The target was U6 snRNA-associated Sm-like protein LSm3, a subunit of the ring-shaped LSm complexes that bind RNA. The modelled site covered one face of a helix and the neighbouring strands and loops, where charged and hydrophobic side chains lay close together.

Target sequence: QQQTTNTVEEPLDLIRLSLDERIYVKMRNDRELRGRLHAYDQHLNMILGDVEETVTTIEIDEETYEEIYKSTKRNIPMLFVRGDGVVLVAPPLRVG

Starting nanobody (VHH): QWQLVESGGGLVQAGGSLRLSCTASGFTGPIEAMGWYRQTAGNEREWVALINKGGKEKYADSVKGRFTISRDNAKNTVYLQMNSLKPEDTAVYYCTATSYDSRGFMEMYWGQGTPVTVSS

A model of the two together, with the target as the first chain:
Amino acid sequence: QQQTTNTVEEPLDLIRLSLDERIYVKMRNDRELRGRLHAYDQHLNMILGDVEETVTTIEIDEETYEEIYKSTKRNIPMLFVRGDGVVLVAPPLRVG
Amino acid sequence: QWQLVESGGGLVQAGGSLRLSCTASGFTGPIEAMGWYRQTAGNEREWVALINKGGKEKYADSVKGRFTISRDNAKNTVYLQMNSLKPEDTAVYYCTATSYDSRGFMEMYWGQGTPVTVSS
């Protein structure tokens, strides 16, 4: 979205079509969210429901000093998402 | 309390036409867009058409060229003119509106639905 043309005024129509649908949200810090979009505001702060959060962390093996990537998932019934932390939103047009 | 009141559904033969109407009332803020979704039994709902506050129209590929959305600004009413109807257009059609709530969040509001049956 940061590289869109003179048609940027239509992105609000695209996110509007995602209301009450499940969406994918990529956050900073390797946090990913999948949830139903209940509402959003002009700053893309969002209220998501029935959220699956995936967090990827890097741990250092104390013996080998190697980086170990671990992912954890949790379910969150309702989540408020600040728009300034959002990297990417994908509409769930193919969620069946 | 807000209302979306749909009308115009019914039974029609393939190749025929119907015009759906939806009137919005009781919203505390401006309506930013109105539109239509449809749903067949056992399936997820499908977006059909949208008209925003400025009159910009958008359509799903499956209905382009056959359906036309329009708005009567004075009445807060949206119309869906459905031409060249096919049996696969059979569904319950839902009027929708999007508006900001008192917290400044955009939400979608749904009508009760009006059934459309297209017989072969």
């Amino acid at each position: 979205q940061q590289q869109t043309t003179n048609t940027v005024e239509e992105p609000l129509d695209l996110i509007r079509l995602s209301l009450d649908e499940r969406i994918y949200v990529k956050m900073r810090n390797d946090r990913e969210l999948r949830g139903r979009l209940h509402a959003y505001d002009q700053h893309l702060n969002m209220i998501l429901g029935d959220v699956e959060e995936t967090v990827t962390t890097i741990e250092i093996d104390e013996e080998t000093y190697e980086e170990i990537y671990k992912s954890t998932k949790r379910n969150i019934p309702m989540l408020f998402v600040r728009g300034d932390g959002v990297v990417l939103v994908a509409p769930p047009l193919r969620v069946g | 309390q807000w209302q979306l009141v749909e009308s115009g559904g019914g039974l029609v033969q393939a190749g025929g036409s119907l015009r759906l109407s939806c009137t919005a009332s009781g919203f505390t803020g401006p309506i930013e867009a109105m539109g239509w979704y449809r749903q067949t039994a056992g399936n997820e709902r499908e977006w059909v058409a949208l008209i925003n506050k400025g009159g910009k129209e958008k359509y799903a590929d499956s209905v382009k060229g056959r359906f036309t959305i329009s708005r009567d600004n004075a009445k807060n009413t949206v119309y869906l003119q459905m031409n060249s109807l096919k049996p696969e257009d059979t569904a319950v059609y839902y009027c929708t509106a999007t508006s900001y709530d008192s917290r400044g969040f955009m939400e979608m509001y749904w009508g009760q639905g009006t059934p459309v049956t297209v017989s072969s």

Residues are numbered sequentially along each chain, not by an antibody scheme. All structures and effects on binding were computed estimates, plausible but never measured. Each variant was made from the incumbent, the best design up to that point, and compared with it.

## Variant 1

Thr98→Ser and Phe105→Tyr were made together in CDR3. Thr98 had hydrogen-bonded to and rested against target Arg16, while Phe105 lay across target Ala39, Tyr40, Asp41, Asn45, Ile47 and Phe80.

The variant scored below the starting design. It had no reliable bound pose, so the effects of the lost methyl and the added hydroxyl could not be separated.

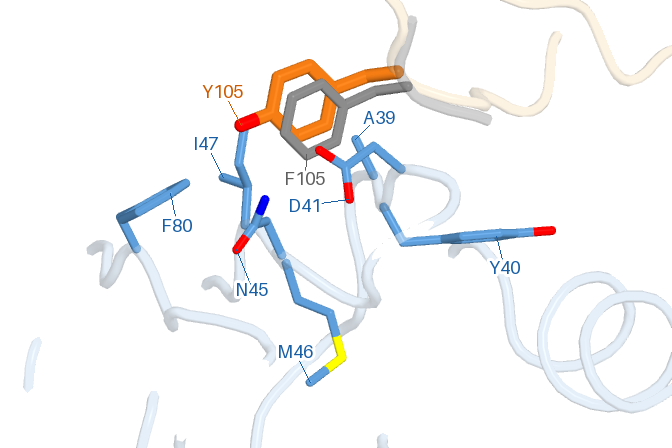
Phe105→Tyr is shown with the old side chain in gray, the new one in orange and target residues, including Tyr40, Ile47 and Phe80, in blue. Here and below, any dashes link polar atoms that lie close in one sampled model; the text follows the consensus of the predictions, so the two can differ.

## Variant 2

Asn52→Asp in CDR2 accompanied Arg103→Ser and Phe105→Tyr in CDR3. Asn52 had grazed target Asp13 and Arg103 had grazed target Ile47, part of the patch under Phe105.

Binding was predicted to be greatly impaired, and the complex was uncertain. Repulsion between Asp52 and target Asp13 was one possible contributor.

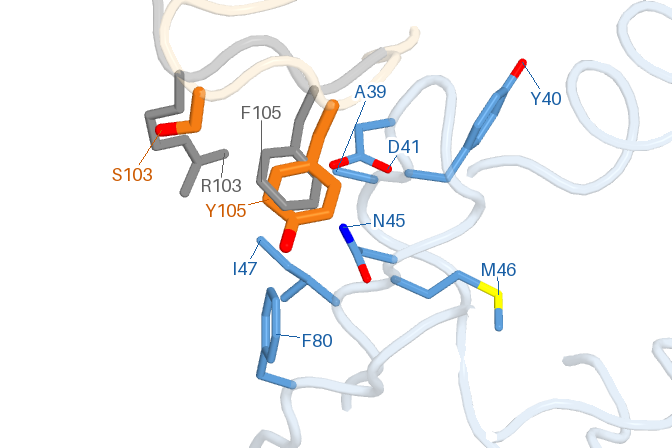
Phe105→Tyr and Arg103→Ser are overlaid on the incumbent's pose near target Tyr40, Ile47 and Phe80.

## Variant 3

Gly104→Val and Phe105→Met changed adjacent CDR3 residues. The glycine had lightly touched target Tyr40 and Asp41, beside the phenylalanine's broad contact with the strands.

This variant was expected to be a much weaker binder. No dependable pose emerged, but either crowding from the branched valine or loss of the flat ring could have been responsible.

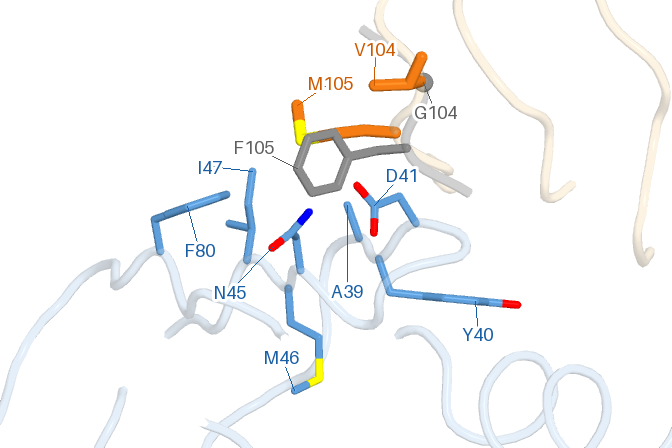
Phe105→Met and Gly104→Val appear beside target Tyr40, Asp41 and Ile47.

## Variant 4

Each CDR received one replacement: Glu32→Tyr, Asn52→Thr and Glu107→Asp. Glu32 and Asn52 had brushed target Arg16 and Asp13 respectively, and Glu107 had leaned on target Ala39.

The combination scored far below the incumbent. Its placement on the target was uncertain, leaving no contacts to explain the drop.

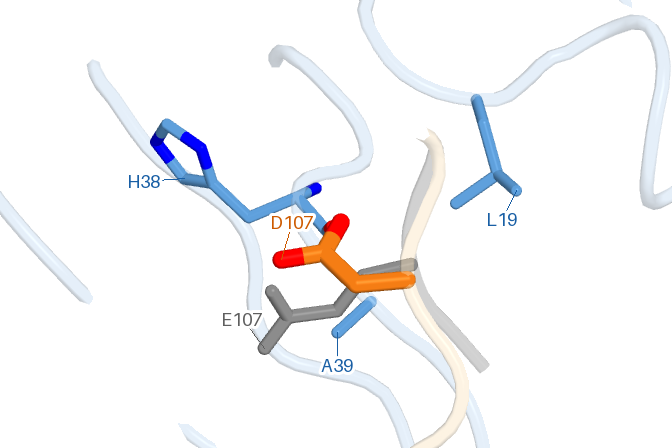
Glu107→Asp is overlaid on the incumbent's pose near target Leu19, His38 and Ala39.

## Variant 5

Arg103→Ser was tested alone, shortening a CDR3 side chain that had only just reached target Ile47.

It was predicted to impair binding and gave no trustworthy pose. So marginal a contact did not explain the loss, and an effect on loop shape or charge remained a guess.

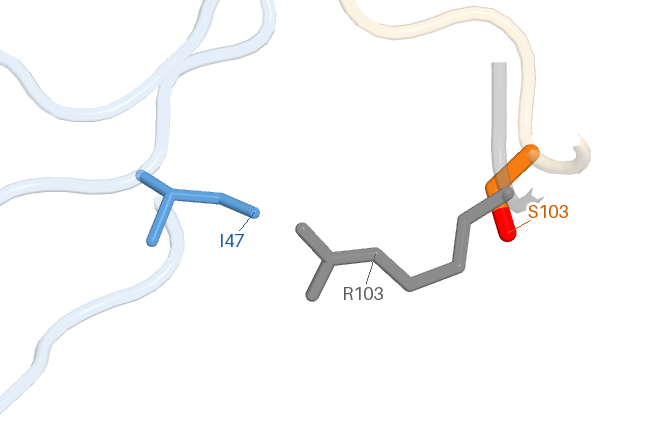
Arg103→Ser is shown with target Ile47.

## Variant 6

Glu32→Lys reversed a charge in CDR1, where the glutamate had made glancing contact with target Arg16.

The variant scored far below the incumbent. Although it could not be placed confidently, repulsion between the lysine and the target arginine was a reasonable inference.

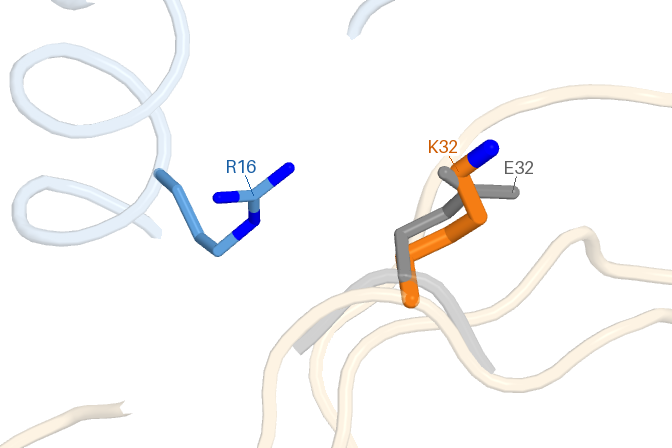
Glu32→Lys is overlaid on the incumbent's pose beside target Arg16.

## Variant 7

Leu50→Ser in CDR2 came with Arg103→Lys and Met108→Trp in CDR3. Leu50 had skimmed target Asp13 and Arg16, Arg103 had grazed target Ile47, and Met108 had rested on target Leu19.

A much weaker binder was expected, and the starting design remained the incumbent. No reliable pose was found. Tryptophan may have been too bulky, though its effect was not isolated.

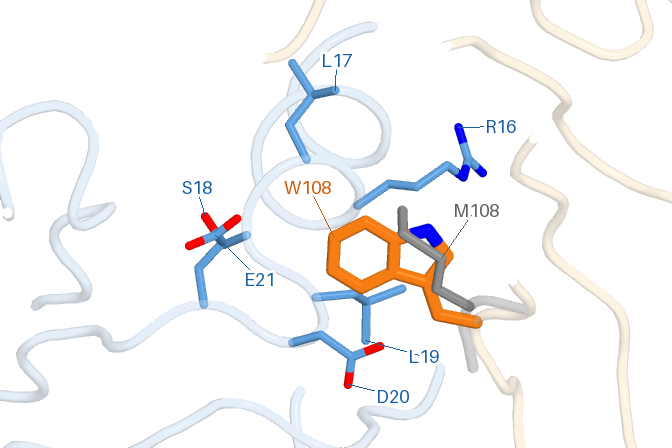
Met108→Trp is overlaid on the incumbent's pose along target Arg16 through Glu21.

## Variant 8

Met108→Lys exchanged one long, flexible side chain for another at the CDR3 position lying against target Leu19.

The replacement was predicted to improve binding, and this variant became the incumbent. Lys108 kept the packing and added a hydrogen bond to the backbone of Leu19. Its carbon chain probably stood in for methionine, while its amino group supplied a donor that methionine lacked.

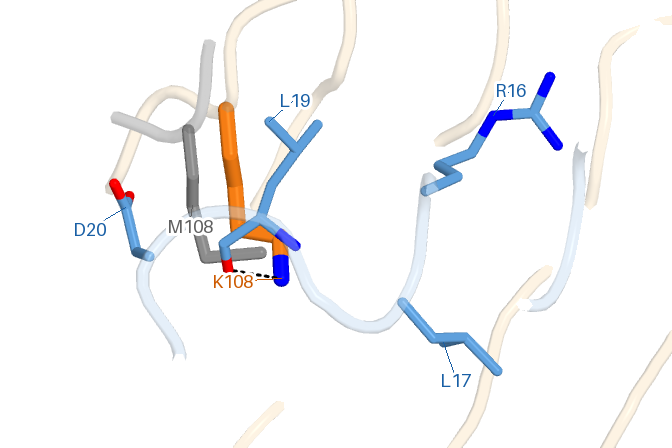
Met108→Lys is shown with target Arg16, Leu17, Leu19 and Asp20.

## Variant 9

Lys58→Val in CDR2 was paired with Lys108→Trp. In the new incumbent, Lys58 had no consistent target contact, whereas Lys108 both packed against and hydrogen-bonded to target Leu19.

The pair scored far below the incumbent, with no convincing pose. A rigid indole seemed unlikely to reproduce the lysine's reach to the backbone, although the valine may also have mattered.

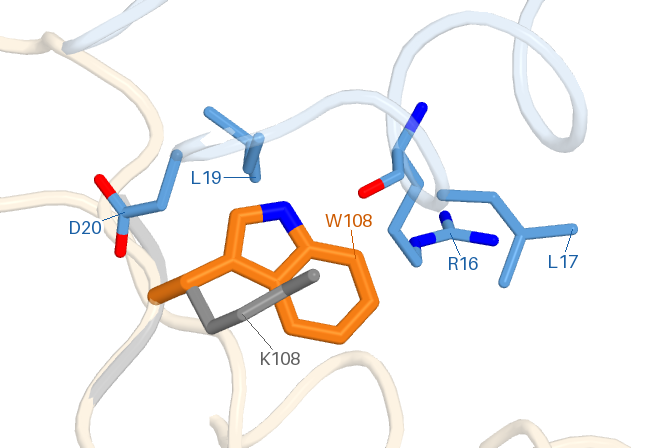
Lys108→Trp is overlaid on the incumbent's pose near target Leu19 and Asp20.

## Variant 10

Lys56→Arg in CDR2 joined Thr98→Ala and Phe105→Tyr. Lys56 had lacked a steady partner, Thr98 had touched target Arg16 and Leu19, and Phe105 had covered the strand patch.

The variant scored about level with the incumbent and was not carried forward. Arg56 formed a salt bridge with target Glu10, but Ala98 lost target Leu19 and Tyr105 lost target Phe80. Elsewhere, binder Asn52 gained a hydrogen bond to target Asp13, and binder Glu32 took over from Ala33 against target Arg16. Gains and losses may have cancelled.

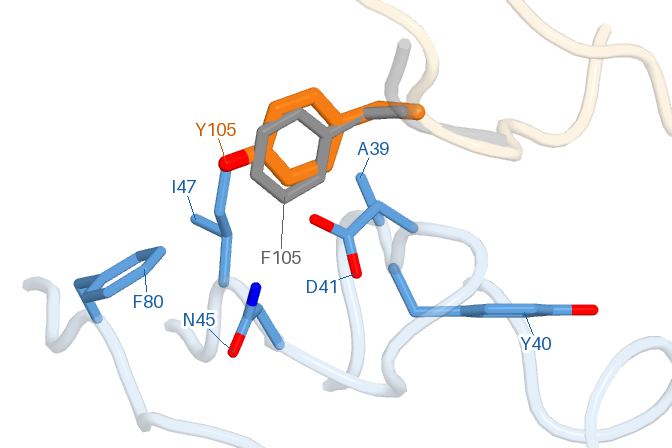
Phe105→Tyr appears among target Ala39, Tyr40, Asp41, Ile47 and Phe80.

## Variant 11

Thr98→Arg and Gly104→Ala enlarged two CDR3 residues. Thr98 had sat against target Arg16 and Leu19, and Gly104 had just reached target Tyr40 and Asp41.

Together they were predicted to impair binding severely, and the pose was unresolved. Arginine might have crowded or repelled target Arg16, or the loop might have needed glycine's flexibility.

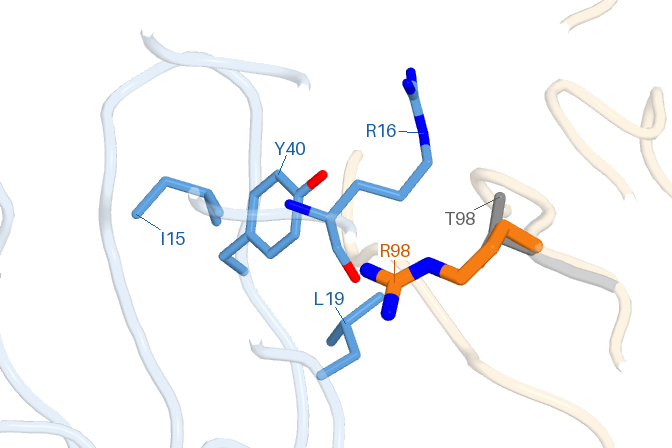
Thr98→Arg is overlaid on the incumbent's pose near target Ile15, Arg16, Leu19 and Tyr40.

## Variant 12

Lys56→Ser and Lys108→Leu removed two positive charges. Of the two lysines, only Lys108 had made steady contact, at target Leu19.

The variant was expected to be a weaker binder. Leu108 packed against target Leu19 and Asp20 without the hydrogen bond, Ser56 found no steady partner, and framework Tyr37 lost its bond to the backbone of target Leu17. Hydrophobic contact apparently did not compensate, though Ser56 could have shared the blame.

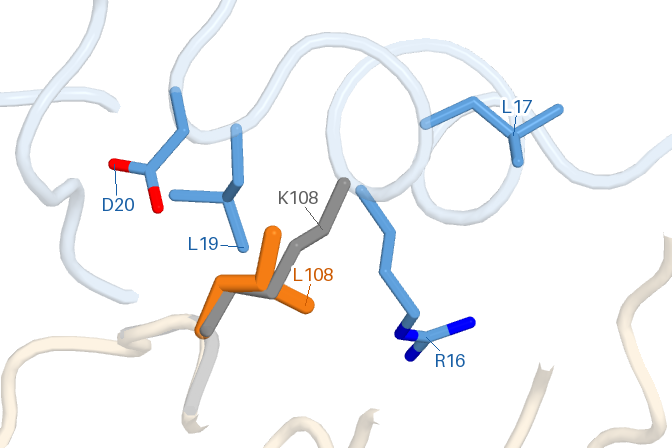
Lys108→Leu is shown with target Arg16, Leu17, Leu19 and Asp20.

## Variant 13

Lys58→Arg, Gly104→Leu and Met106→Tyr were combined. Lys58 had been without a steady partner, and Gly104 had skimmed target Tyr40 and Asp41. Met106 in CDR3 had lain against that tyrosine, their backbones joined by a hydrogen bond.

The result scored far below the incumbent and lacked a credible pose. Larger side chains on both sides of Phe105 may have prevented the close approach that backbone pairing requires.

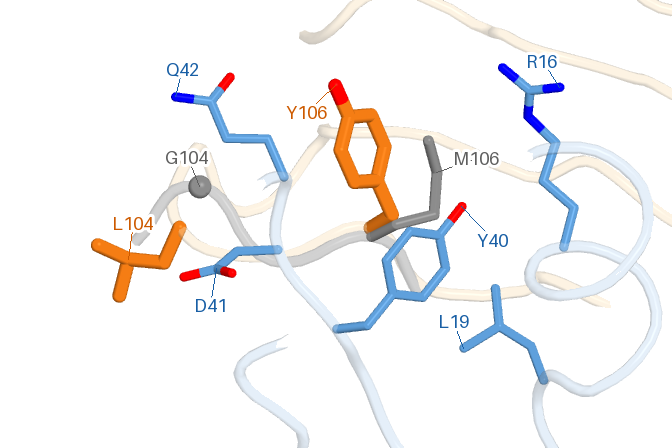
Met106→Tyr and Gly104→Leu appear near target Tyr40, Asp41 and Gln42.

## Variant 14

Lys108→Tyr, on its own, put a ring where lysine had packed against target Leu19 and bonded to its backbone.

Predicted binding was greatly impaired, and no pose could be trusted. Taken with the two tryptophan-containing variants, this suggested that the position suited a slender, flexible side chain better than an aromatic one.

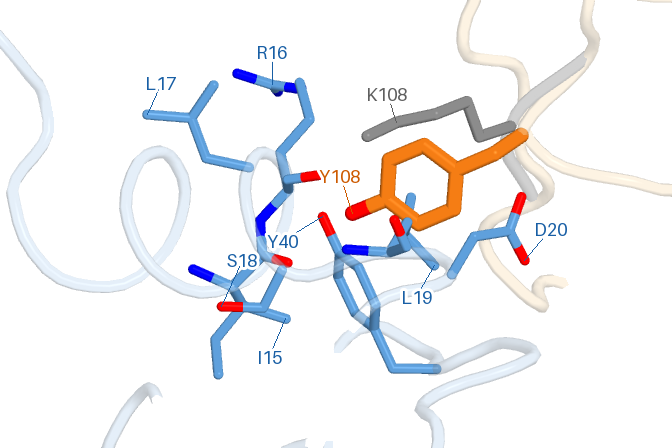
Lys108→Tyr is overlaid on the incumbent's pose near target Arg16, Leu19, Asp20 and Tyr40.

## Variant 15

Thr98→Ser, Phe105→Trp and Glu107→Asp each stayed within a chemical class. Thr98 had contacted target Arg16 and Leu19, Phe105 had occupied the strand patch, and Glu107 had brushed target Leu19, His38 and Ala39.

This was expected to be a far weaker binder. With the complex uncertain, no single cause could be assigned, but CDR3 appeared sensitive to side-chain size.

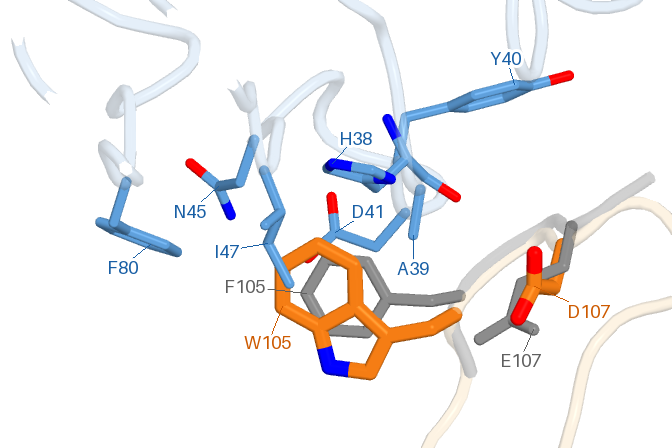
Phe105→Trp and Glu107→Asp are shown with target His38, Ala39, Ile47 and Phe80.

## Variant 16

Glu32→Asp in CDR1 was paired with Lys58→Tyr in CDR2. Glu32 had only grazed target Arg16, and Lys58 had held no lasting contact.

The variant scored above the incumbent, and both replacements were carried forward. Asp32 packed against target Arg16 and formed a salt bridge with it, while Tyr58 and Asn52 each packed against and hydrogen-bonded to target Asp13. Binder Tyr37 switched its hydrogen bond from target Leu17 to Glu21, and binder Ala33 and Thr98 lost their packing on Arg16. Better pairing with the helix's charges probably helped, but the credit could not be divided.

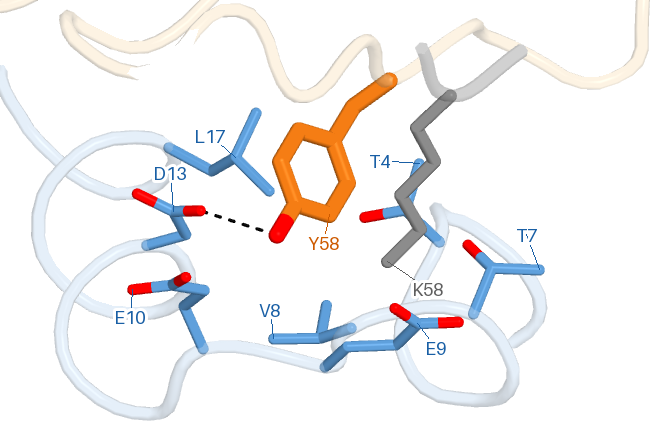
Lys58→Tyr appears beside target Glu10, Asp13 and Leu17.

## Variant 17

Tyr59→Asn in CDR2 accompanied Glu107→Asp. Tyr59 had no regular target contact, and Glu107 had lightly touched target Leu19, His38 and Ala39.

The pair was predicted to impair binding. Asn59 grazed target Thr4, and the shorter Asp107 no longer reached Ala39. These small differences did not clearly explain the result.

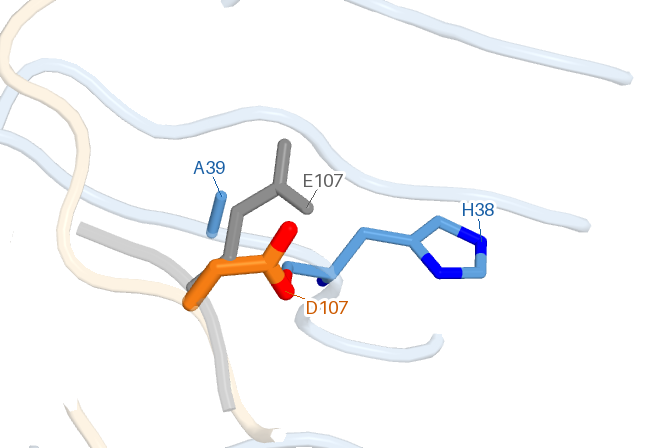
Glu107→Asp is shown with target His38 and Ala39.

## Variant 18

Asp32→Asn, Leu50→Asp and Tyr100→Ser spanned all three CDRs. Asp32 had held the salt bridge to target Arg16, Leu50 had rested against target Arg16 and Leu17, and Tyr100 had skimmed target Gln42.

A stronger binder was expected, and the variant became the incumbent. Asp50 took over the salt bridge while still touching Leu17, and neither Asn32 nor Ser100 made steady contact. Binder Ala33 and Thr98 regained Arg16 and Phe105 reached target Asn45, though Asn52 lost its packing on target Asp13. Position 50 may have been a better place for the acid, but no variant isolated it.

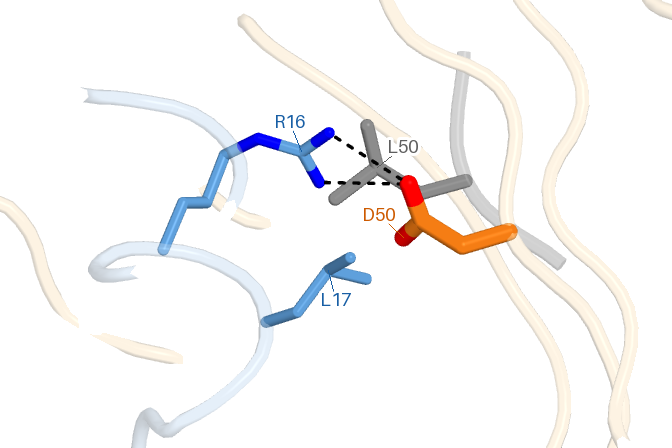
Leu50→Asp appears beside target Arg16 and Leu17.

## Variant 19

Thr98→Ala trimmed the CDR3 residue lying against target Arg16 and Leu19.

Predicted binding was essentially unchanged, so the incumbent kept its threonine. Ala98 retained only the Arg16 contact, suggesting that the hydroxyl and the Leu19 contact added little in this setting.

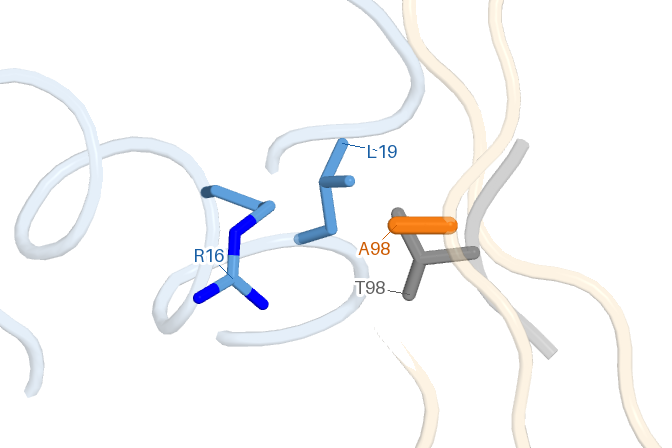
Thr98→Ala is shown with target Arg16 and Leu19.

## The resulting design

Variant 18 was the best overall and scored far above the start, with a moderately confident predicted interface. It differed from the start by Glu32→Asn, Leu50→Asp, Lys58→Tyr, Tyr100→Ser and Met108→Lys.

Final sequence: QWQLVESGGGLVQAGGSLRLSCTASGFTGPINAMGWYRQTAGNEREWVADINKGGKEYYADSVKGRFTISRDNAKNTVYLQMNSLKPEDTAVYYCTATSSDSRGFMEKYWGQGTPVTVSS

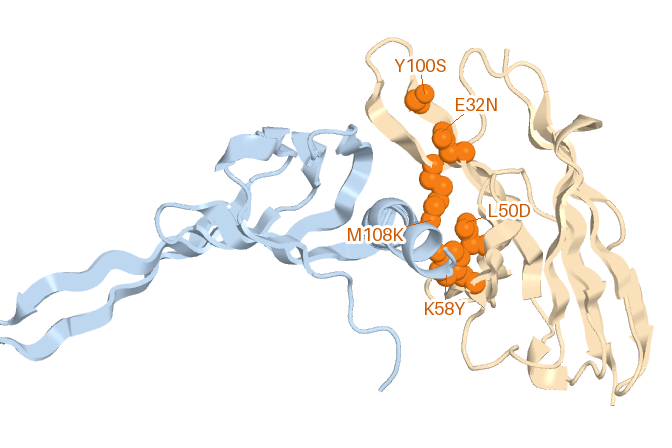
The whole complex is shown with the target in pale blue, the binder in pale orange and side chains differing from the start as orange spheres.

## What the predictions favored

Along the target helix, the predictions favored polar partners from CDR2: an acid at 50 for Arg16, and hydrogen-bonding Asn52 and Tyr58 for Asp13. Binder Lys56 also paired with target Glu10, while Trp47, Asp50 and Tyr58 surrounded target Leu17. Small residues at binder positions 33 and 98 fitted against Arg16, with threonine or alanine serving at 98. Support for Asp50 and Tyr58 came only from combined replacements.

On the target strands, the favored arrangement spread Phe105 over the patch around Ile47 and Phe80, flanked by Gly104 and by Met106, whose backbone paired with target Tyr40. The clearest isolated gain was lysine at 108, a flexible donor that reached the backbone of target Leu19. Framework Tyr37 and Trp110 hydrogen-bonded to target Glu21 and Asp20 respectively, but were never varied.

Single replacements argued against lysine at binder position 32, serine at 103 and tyrosine at 108. Variants that enlarged Gly104, shortened Glu107, or placed tryptophan at 105 or 108 also consistently scored below their incumbents, although always alongside other changes. Overall, the predictions favored matching the helix's charges while avoiding extra bulk in CDR3.